# Editing a minibinder against a Sporosarcina competence protein

Our target is a competence protein from Sporosarcina, possibly just one domain of it. The site runs along a helical stretch and takes in neighbouring loops and strands.

Target sequence: MHCESYLLDSQALALMAHKDDHGSRSKIVTLHGTYVSKKSPVQLLNLACVRSRSTKLRQKQTACEILKFKQKPPFILSEGVGVFPTSSSKHDTCCWIFNHFFTTKEIDKKTTELTFPTDIKVVVAASLHIIHQQNGRLHTLLSHSYQTQKELYFEQFLFNNERLNR

We start with a 64-residue minibinder, two helices joined by a loop: SLKKLFEEVARNFDKVPSFLLKVSKNPSKSEKEAEKYQREYEKLERDQKRKVERFEREAKKLKQ

The predicted pose of the binder on its target:
């Protein structure tokens, strides 16, 4: 198992391409520190999705996979954990932002600084408008994911209490 | 009653998605506001899990 993909959980803040002298391809910013990996960001995301497969929604999003998309769709990695890309995943400056409540500061027309609740800052090559749009799309997707949990809970209640009709 | 408890849990499931939609339209304006939203989100998730666990315990007692 690849330990770095386990870092893509509720403590993750951002994931981006990274190069250093040790063959790293990704940098993972978390609440507990910054880590590197020899796997690309897309490879790490795919591993996290496969490991976490538990619902049809997640399986559909994994199958629609970021490798083939032409736009910048957000998607769910696991229950309560989602990401959005700041640009096309084919660009070296693409950053994957996790679902946290951050503030934004415009650095210039094409660059935004994100400040996460723990005062961790990440600068991304995306306009303020794009960040707000993508974050809104991610929160909407997460909202629908929780509605799916509600439906499963309701079905579980009916099954457990046996509503045998005649 | 178990039905009443189920309705509480079901209603609580609506709180998280409603909160997410509300915040998606109103980006955080300050670090204090962002921290408040983060704490509220975590509380809502925790409350949801706690209520589900309580329901499951009560349902188990009836099944015996």
């Amino acid at each position: 198992m690849h330990c770095e993909s386990y870092l893509l959980d509720s403590q993750a803040l951002a994931l981006m391409a990274h190069k250093d002298d040790h063959g790293s391809r990704s940098k993972i910013v978390t609440l507990h520190g910054t880590y590197v990996s020899k796997k690309s960001p897309v490879q790490l995301l795919n591993l996290a999705c496969v490991r976490s497969r538990s619902t049809k929604l997640r399986q559909k999003q994994t199958a629609c996979e970021i490798l083939k998309f032409k736009q910048k769709p957000p998607f769910i990695l696991s229950e309560g954990v989602g990401v959005f890309p700041t640009s096309s995943s084919k660009h070296d400056t693409c950053c994957w932002i996790f679902n946290h409540f951050f503030t934004t500061k415009e650095i210039d027309k094409k660059t935004t600084e994100l400040t996460f609740p723990t005062d961790i800052k990440v600068v991304v090559a995306a306009s303020l408008h794009i960040i707000h749009q993508q974050n809104g799309r991610l929160h909407t997707l997460l909202s629908h994911s929780y509605q799916t949990q509600k439906e499963l809970y309701f079905e579980q209640f009916l099954f457990n209490n046996e509503r045998l009709n005649r | 009653s178990l039905k009443k408890l189920f309705e509480e849990v079901a209603r609580n499931f609506d709180k998280v998605p409603s909160f997410l939609l509300k915040v998606s339209k109103n980006p955080s304006k300050s670090e204090k506001e962002a921290e408040k939203y983060q704490r509220e989100y975590e509380k809502l998730e925790r409350d949801q899990k706690r209520k589900v666990e309580r329901f499951e315990r009560e349902a188990k007692k009836l099944k015996q």

Every structure and binding effect we will see is a computed prediction, and none has been measured. A script picks the edits, and each trial modifies the best design so far, which we call the incumbent.

## Trial 1: S28K, Q48S and F55V

The binder's loop residue Ser28 grazes the target's Phe102 and Thr103. On helix 2, Gln48 brushes the target's Tyr146, and Phe55 rests against its Tyr153 and Phe157.

The variant ranks worse, with no reliable binding pose. Valine may be too short to reach those rings, but we cannot separate the edits.

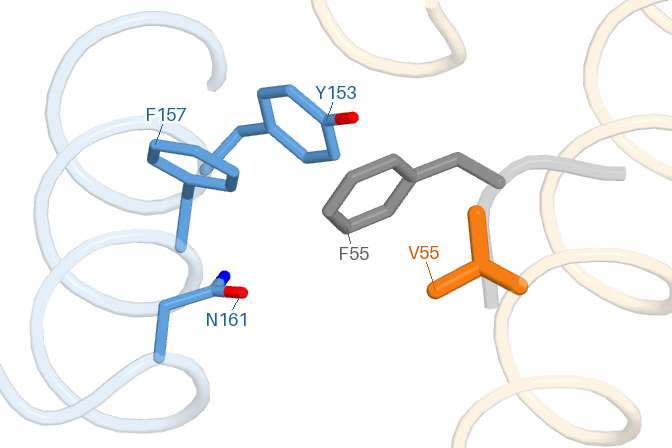
F55V overlaid on the earlier pose near target Tyr153 and Phe157, with the old side chain gray, the new one orange and target residues blue. The close-ups each come from a single predicted structure, whose polar contacts are dashed; the discussion ignores those that don't recur across predictions.

## Trial 2: L20R

Leu20, on binder helix 1, nestles against the target's Leu142, Ser143 and Tyr146.

Computed binding goes down, and the binder's placement becomes uncertain. This lone edit probably pushes a long, charged side chain into a largely hydrophobic spot.

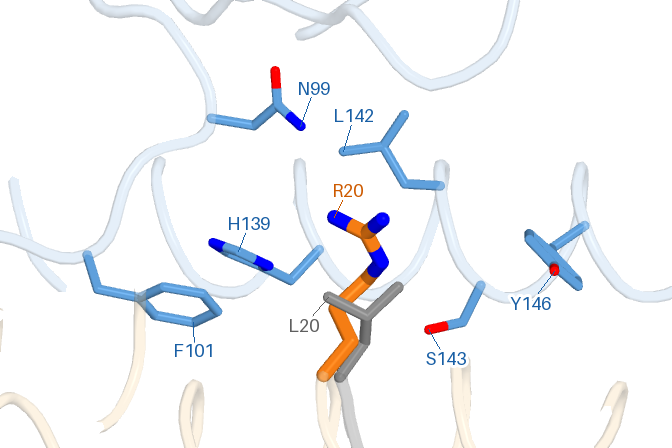
L20R among target Phe101, His139, Leu142, Ser143 and Tyr146.

## Trial 3: S24N and Q38I

The binder's Ser24 lies against target Gly136. Its Gln38, on helix 2, touches target Phe101 and Pro117 and hydrogen-bonds to the Phe101 backbone.

The pair underperforms in silico and yields no dependable pose. Isoleucine cannot make that hydrogen bond, and asparagine may crowd the close approach to glycine.

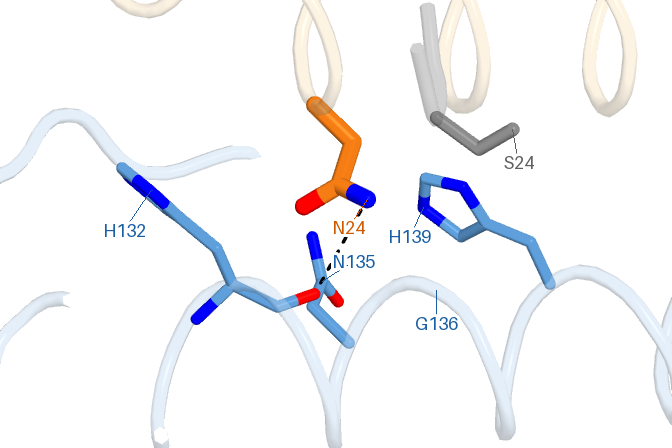
S24N near target His132, Asn135, Gly136 and His139.

## Trial 4: Y41L and F55T

Both edits remove rings from binder helix 2. Tyr41 contacts the target's Phe101 and hydrogen-bonds to its Tyr146, while Phe55 meets its Tyr153 and Phe157.

Together they are predicted to be harmful, leaving the pose unresolved. Lost aromatic packing at either position could be responsible.

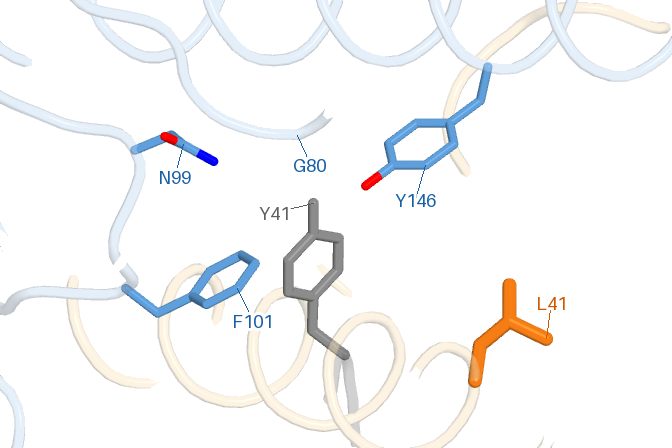
Y41L overlaid on the earlier pose beside target Asn99, Phe101 and Tyr146.

## Trial 5: A10M and E45Q

Ala10, on binder helix 1, scarcely reaches the target's Lys150. Glu45, on helix 2, hydrogen-bonds to the target's Tyr146.

Predicted affinity is higher, and both edits enter the incumbent. Met10 lies against Lys150 and Tyr153, plausibly filling space that alanine leaves empty. Gln45 keeps the Tyr146 bond and adds one to the target's Gly80 backbone, perhaps because an amide can donate where a carboxylate cannot. Either could explain the gain. Elsewhere, the binder's Leu20 trades target Ser143 for His139, and its Pro17 loses a backbone hydrogen bond to Ser143.

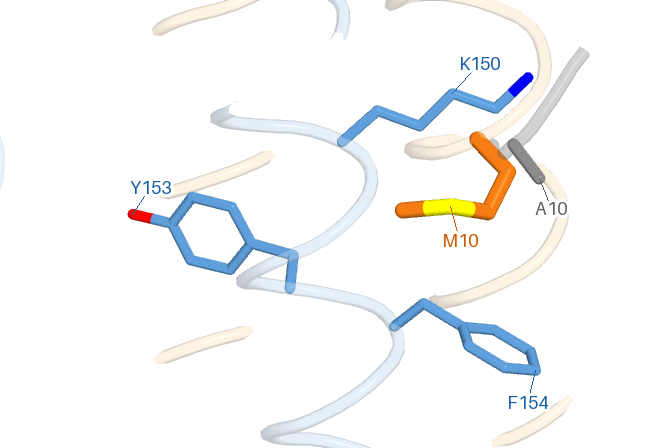
A10M beside target Lys150, Tyr153 and Phe154.

## Trial 6: K3R, F6Y and Q45L

Early in binder helix 1, Lys3 leans on target Phe157, and Phe6 meets target Tyr153, Phe154 and Phe157. The binder's Gln45 bonds to Gly80 and Tyr146.

The combination is predicted to be harmless, but no better, so the incumbent stays. Arg3 only skims target Asn165, Tyr6 contacts Phe154 and Leu158, and Leu45 packs against Tyr146. The hydrogen bonds from position 45 look dispensable, at least in this combination.

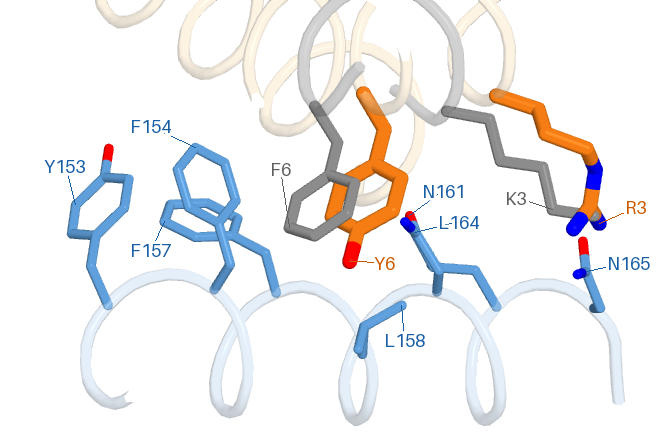
F6Y and K3R near target Phe154, Phe157, Leu158 and Asn165.

## Trial 7: F55W, E56D and L62M

Late in binder helix 2, Phe55 sits on target Tyr153 and Phe157, and Glu56 both touches and hydrogen-bonds to Tyr153. Leu62 has no stable partner.

Computed binding goes down sharply, and no trustworthy pose emerges. Tryptophan may be too bulky, or aspartate too short to reach Tyr153.

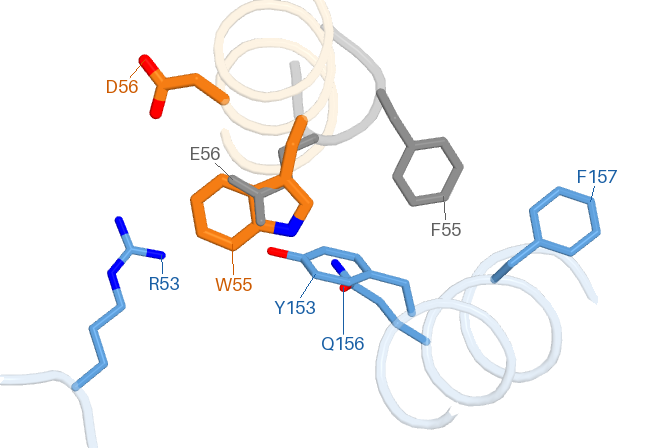
F55W and E56D overlaid on the earlier pose near target Tyr153, Gln156 and Phe157.

## Trial 8: A34S and Q38R

Ala34, on binder helix 2, lightly touches the target's Phe101, Thr103 and Pro117. The binder's Gln38 contacts His100, Phe101 and Pro117, hydrogen-bonding to His100 and the Phe101 backbone.

This variant ranks worse. Ser34 picks up a bond to the Phe101 backbone, but Arg38 retains only the Pro117 contact. The new bond probably cannot replace glutamine's fit against this loop.

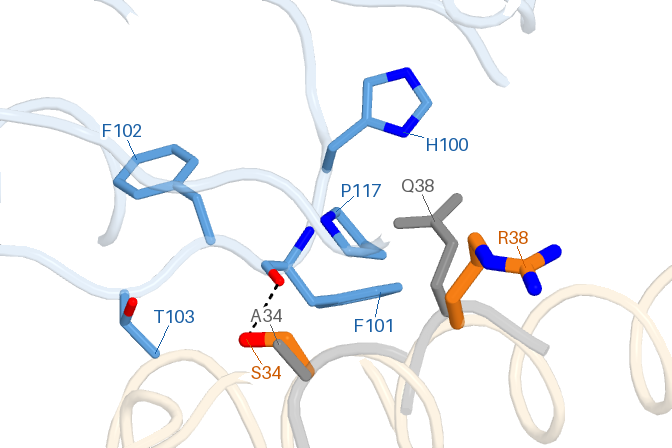
Q38R and A34S beside target His100, Phe101 and Pro117.

## Trial 9: L2I and L20K

The binder's Leu2, at the start of helix 1, grazes target Phe157. Its Leu20 now sits against target His139 and Leu142.

Predicted affinity is much lower, with no convincing pose. Given the earlier arginine result, the charge at position 20 is the likelier cause.

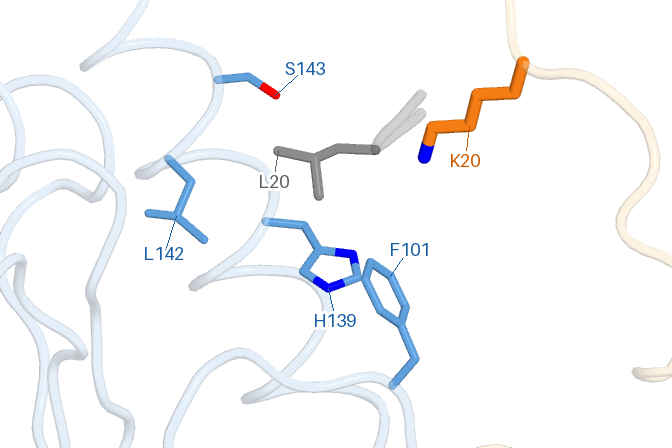
L20K overlaid on the earlier pose near target His139, Leu142 and Ser143.

## Trial 10: F13Q, D14Y and P17L

In the middle of binder helix 1, Phe13 lies among the target's Tyr146, Gln149, Lys150 and Tyr153. Asp14 forms a salt bridge with Lys150, and Pro17 contacts Ser143 and Tyr146.

The variant underperforms badly in silico, and its placement is unreliable. It loses a ring and a charge pair while adding bulk at position 17, and any of these might matter.

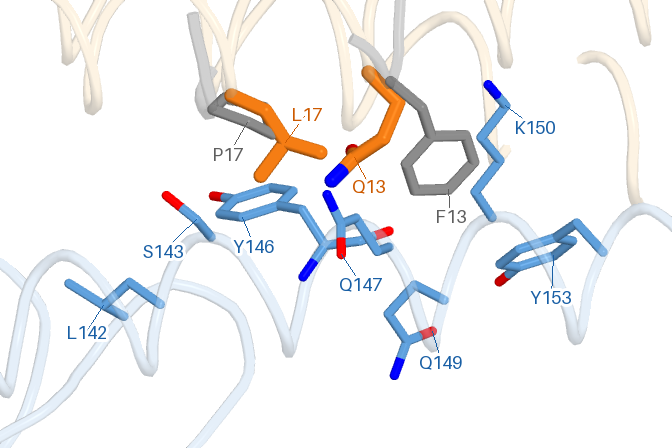
F13Q and P17L overlaid on the earlier pose near target Ser143, Tyr146, Lys150 and Tyr153.

## Trial 11: F19Y, V52E and F55V

Phe19, on binder helix 1, touches target Phe101. On helix 2, Val52 meets target Tyr153, and Phe55 meets Tyr153 and Phe157.

These edits are predicted to be very harmful, and no pose can be trusted. Each makes a hydrophobic contact smaller or more polar, which probably suits the target's rings poorly.

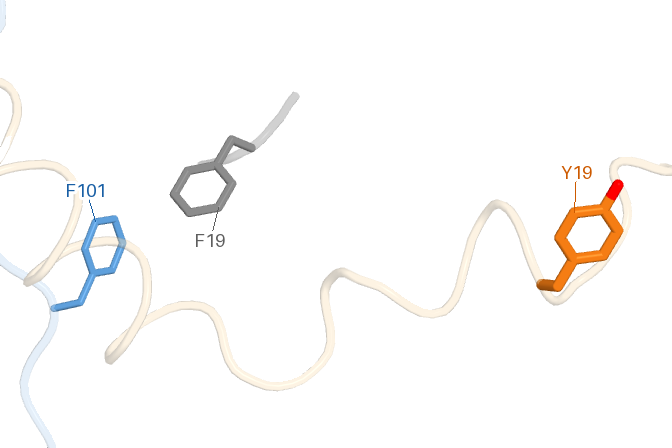
F19Y overlaid on the earlier pose beside target Phe101.

## Trial 12: K3E and E35A

The binder's Lys3 rests on target Phe157, and its Glu35, on helix 2, just reaches target Pro117.

Computed binding is essentially unchanged, and we keep the incumbent. Glu3 has no lasting contact, while Ala35 still brushes Pro117. Both positions seem peripheral, since even a charge reversal passes.

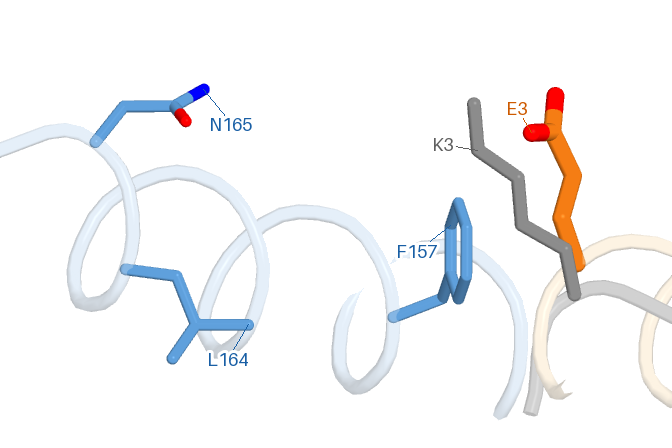
K3E near target Phe157, Leu164 and Asn165.

## Trial 13: F6Y and F13N

The binder's Phe6 contacts target Tyr153, Phe154 and Phe157, while its Phe13 spans Tyr146, Gln149, Lys150 and Tyr153.

The pair ranks far worse and has no credible pose. Since F6Y was tolerated in trial 6, suspicion falls on the small, polar asparagine replacing the ring at position 13.

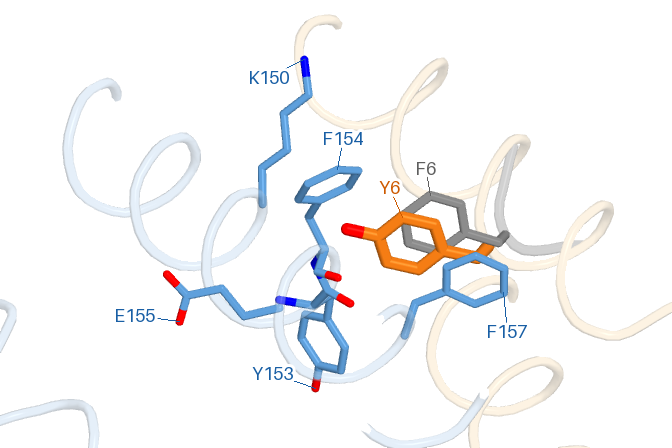
F6Y overlaid on the earlier pose near target Tyr153, Phe154 and Phe157.

## Trial 14: D14N and Y41M

The binder's Asp14 pairs with the charge of target Lys150. Its Tyr41 touches target Phe101 and now hydrogen-bonds to Asn99.

Predicted affinity is lower. Asn14 offers Lys150 a hydrogen bond in place of the salt bridge, and Met41 contacts Phe101 and Tyr146 but loses the Asn99 bond. Either weakened polar interaction could account for the drop.

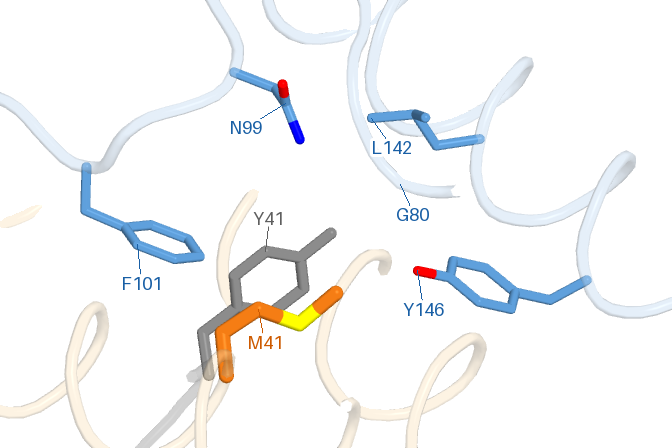
Y41M among target Asn99, Phe101 and Tyr146.

## Trial 15: L2F and F13L

The binder's Leu2 skims target Phe157, and its Phe13 occupies the surface between target Tyr146 and Tyr153.

Computed binding goes down steeply, leaving no well-defined pose. Leucine is hydrophobic, so position 13 may need the breadth of a ring as well, though L2F could contribute.

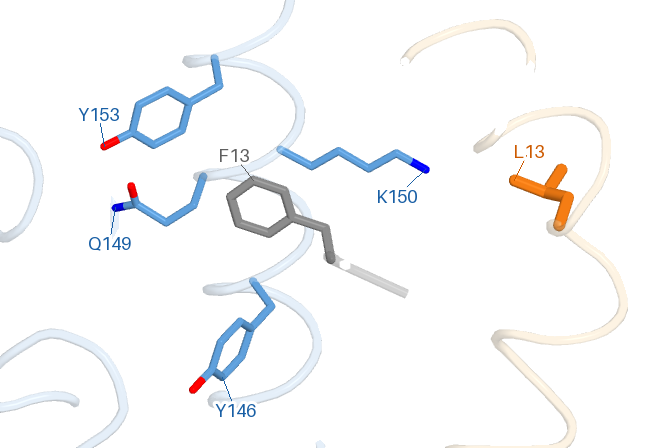
F13L overlaid on the earlier pose among target Tyr146, Gln149, Lys150 and Tyr153.

## Trial 16: P17A

Pro17 sits within binder helix 1, against the target's Ser143 and Tyr146.

This single edit outperforms the incumbent by a wide margin in silico and is carried forward. Ala17 contacts Ser143 and Gln147, with a backbone hydrogen bond to Ser143, and the binder's Leu20 regains Ser143 and Tyr146. Earlier proline variants made that bond too, so it is unlikely to be the whole story. Proline strains a helix, and alanine probably relieves that while staying small enough for a close fit.

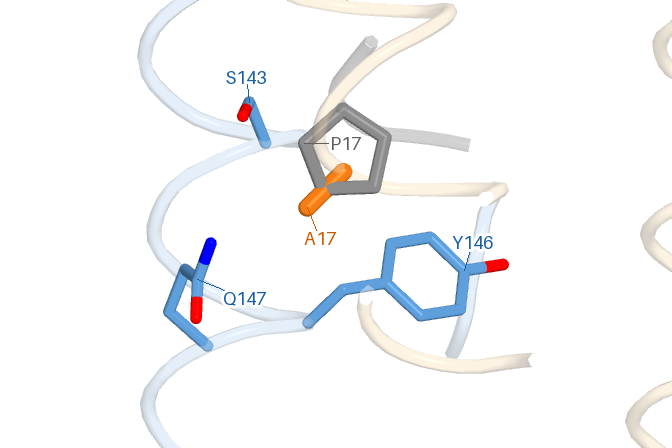
P17A beside target Ser143, Tyr146 and Gln147.

## Trial 17: D14I, L20T and Q38R

The binder's Asp14 touches and salt-bridges target Lys150, and its Leu20 lies against Leu142, Ser143 and Tyr146. Its Gln38 hydrogen-bonds to His100 and the Phe101 backbone and contacts Pro117.

The variant ranks far worse, with no secure pose. It plausibly weakens the charge pair, the hydrophobic packing and the hold on the loop all at once.

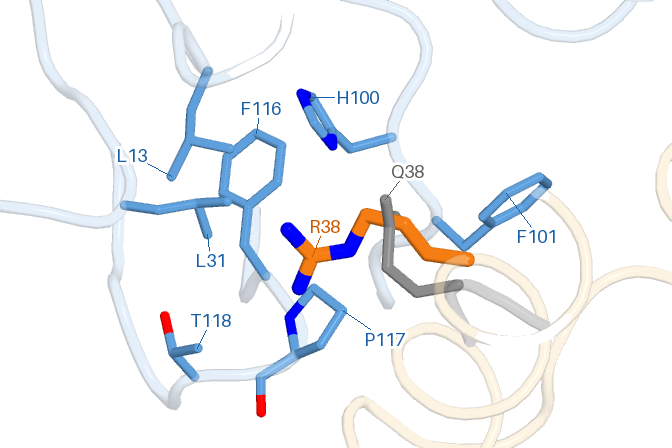
Q38R overlaid on the earlier pose near target His100, Phe101 and Pro117.

## Trial 18: V23T, Y37M and A59M

Val23, on binder helix 1, contacts target Phe101 and His139. On helix 2, Tyr37 touches Phe101, while Ala59 makes no consistent contact.

The set is predicted to be helpful and becomes the incumbent. Thr23, shaped much like valine, keeps Phe101 and adds a hydrogen bond to His139. Met37 also keeps Phe101, and Met59 reaches target Asn160. The new bond and longer reach may both help, but no edit is tested alone.

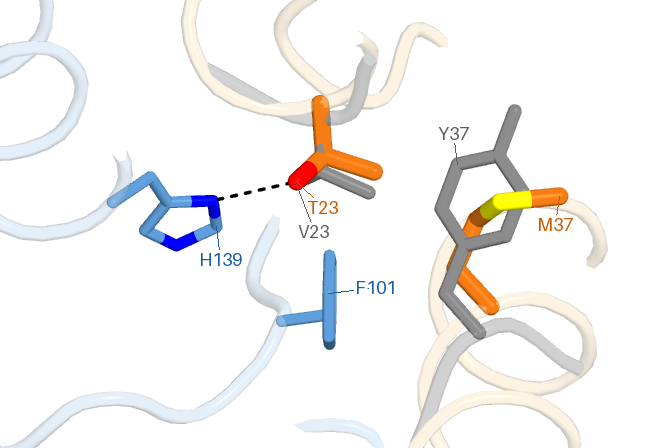
V23T and Y37M beside target Phe101 and His139.

## The resulting design

The best design overall carries A10M, P17A, V23T, Y37M, E45Q and A59M. It ranks far better than the start, and its interface is predicted with confidence.

Final sequence: SLKKLFEEVMRNFDKVASFLLKTSKNPSKSEKEAEKMQREYEKLQRDQKRKVERFEREMKKLKQ

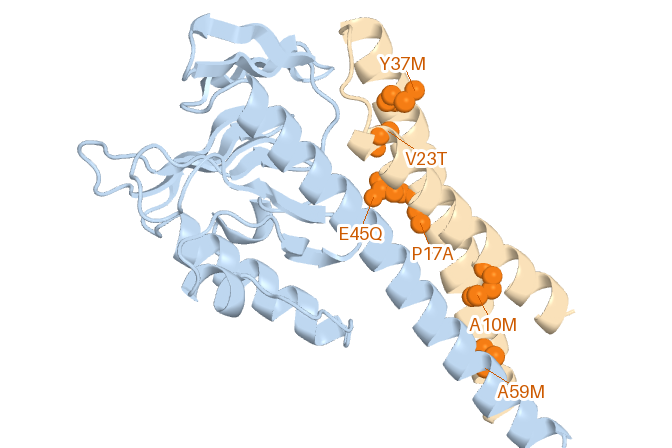
The final complex, with the target pale blue, the binder pale orange and side chains that differ from the start as orange spheres.

## What this target wants

Along the target's helical stretch, the predictions favor small, helix-friendly alanine at binder position 17, facing Ser143, and hydrophobic leucine at 20, against Leu142 and Tyr146. Only these preferences rest on single edits. Grouped edits point to phenylalanine at 13, between Tyr146 and Tyr153, and at 55, against Tyr153 and Phe157, with aspartate at 14 pairing with Lys150.

Around the target's Phe101 loop, the predictions favor nonpolar packing combined with well-placed hydrogen bonds, from binder Gln38 to the backbone and Tyr41 to Asn99. Methionines at 10, 37 and 59, threonine at 23 and glutamine at 45 belong to favored combinations, though their individual worth is unknown. Binder positions 3 and 35 appear forgiving.

In the binder, the predictions argue against proline at 17, positive charge at 20 and arginine at 38. They also suggest caution about removing the charge at 14 or replacing the rings at 13, 41 and 55.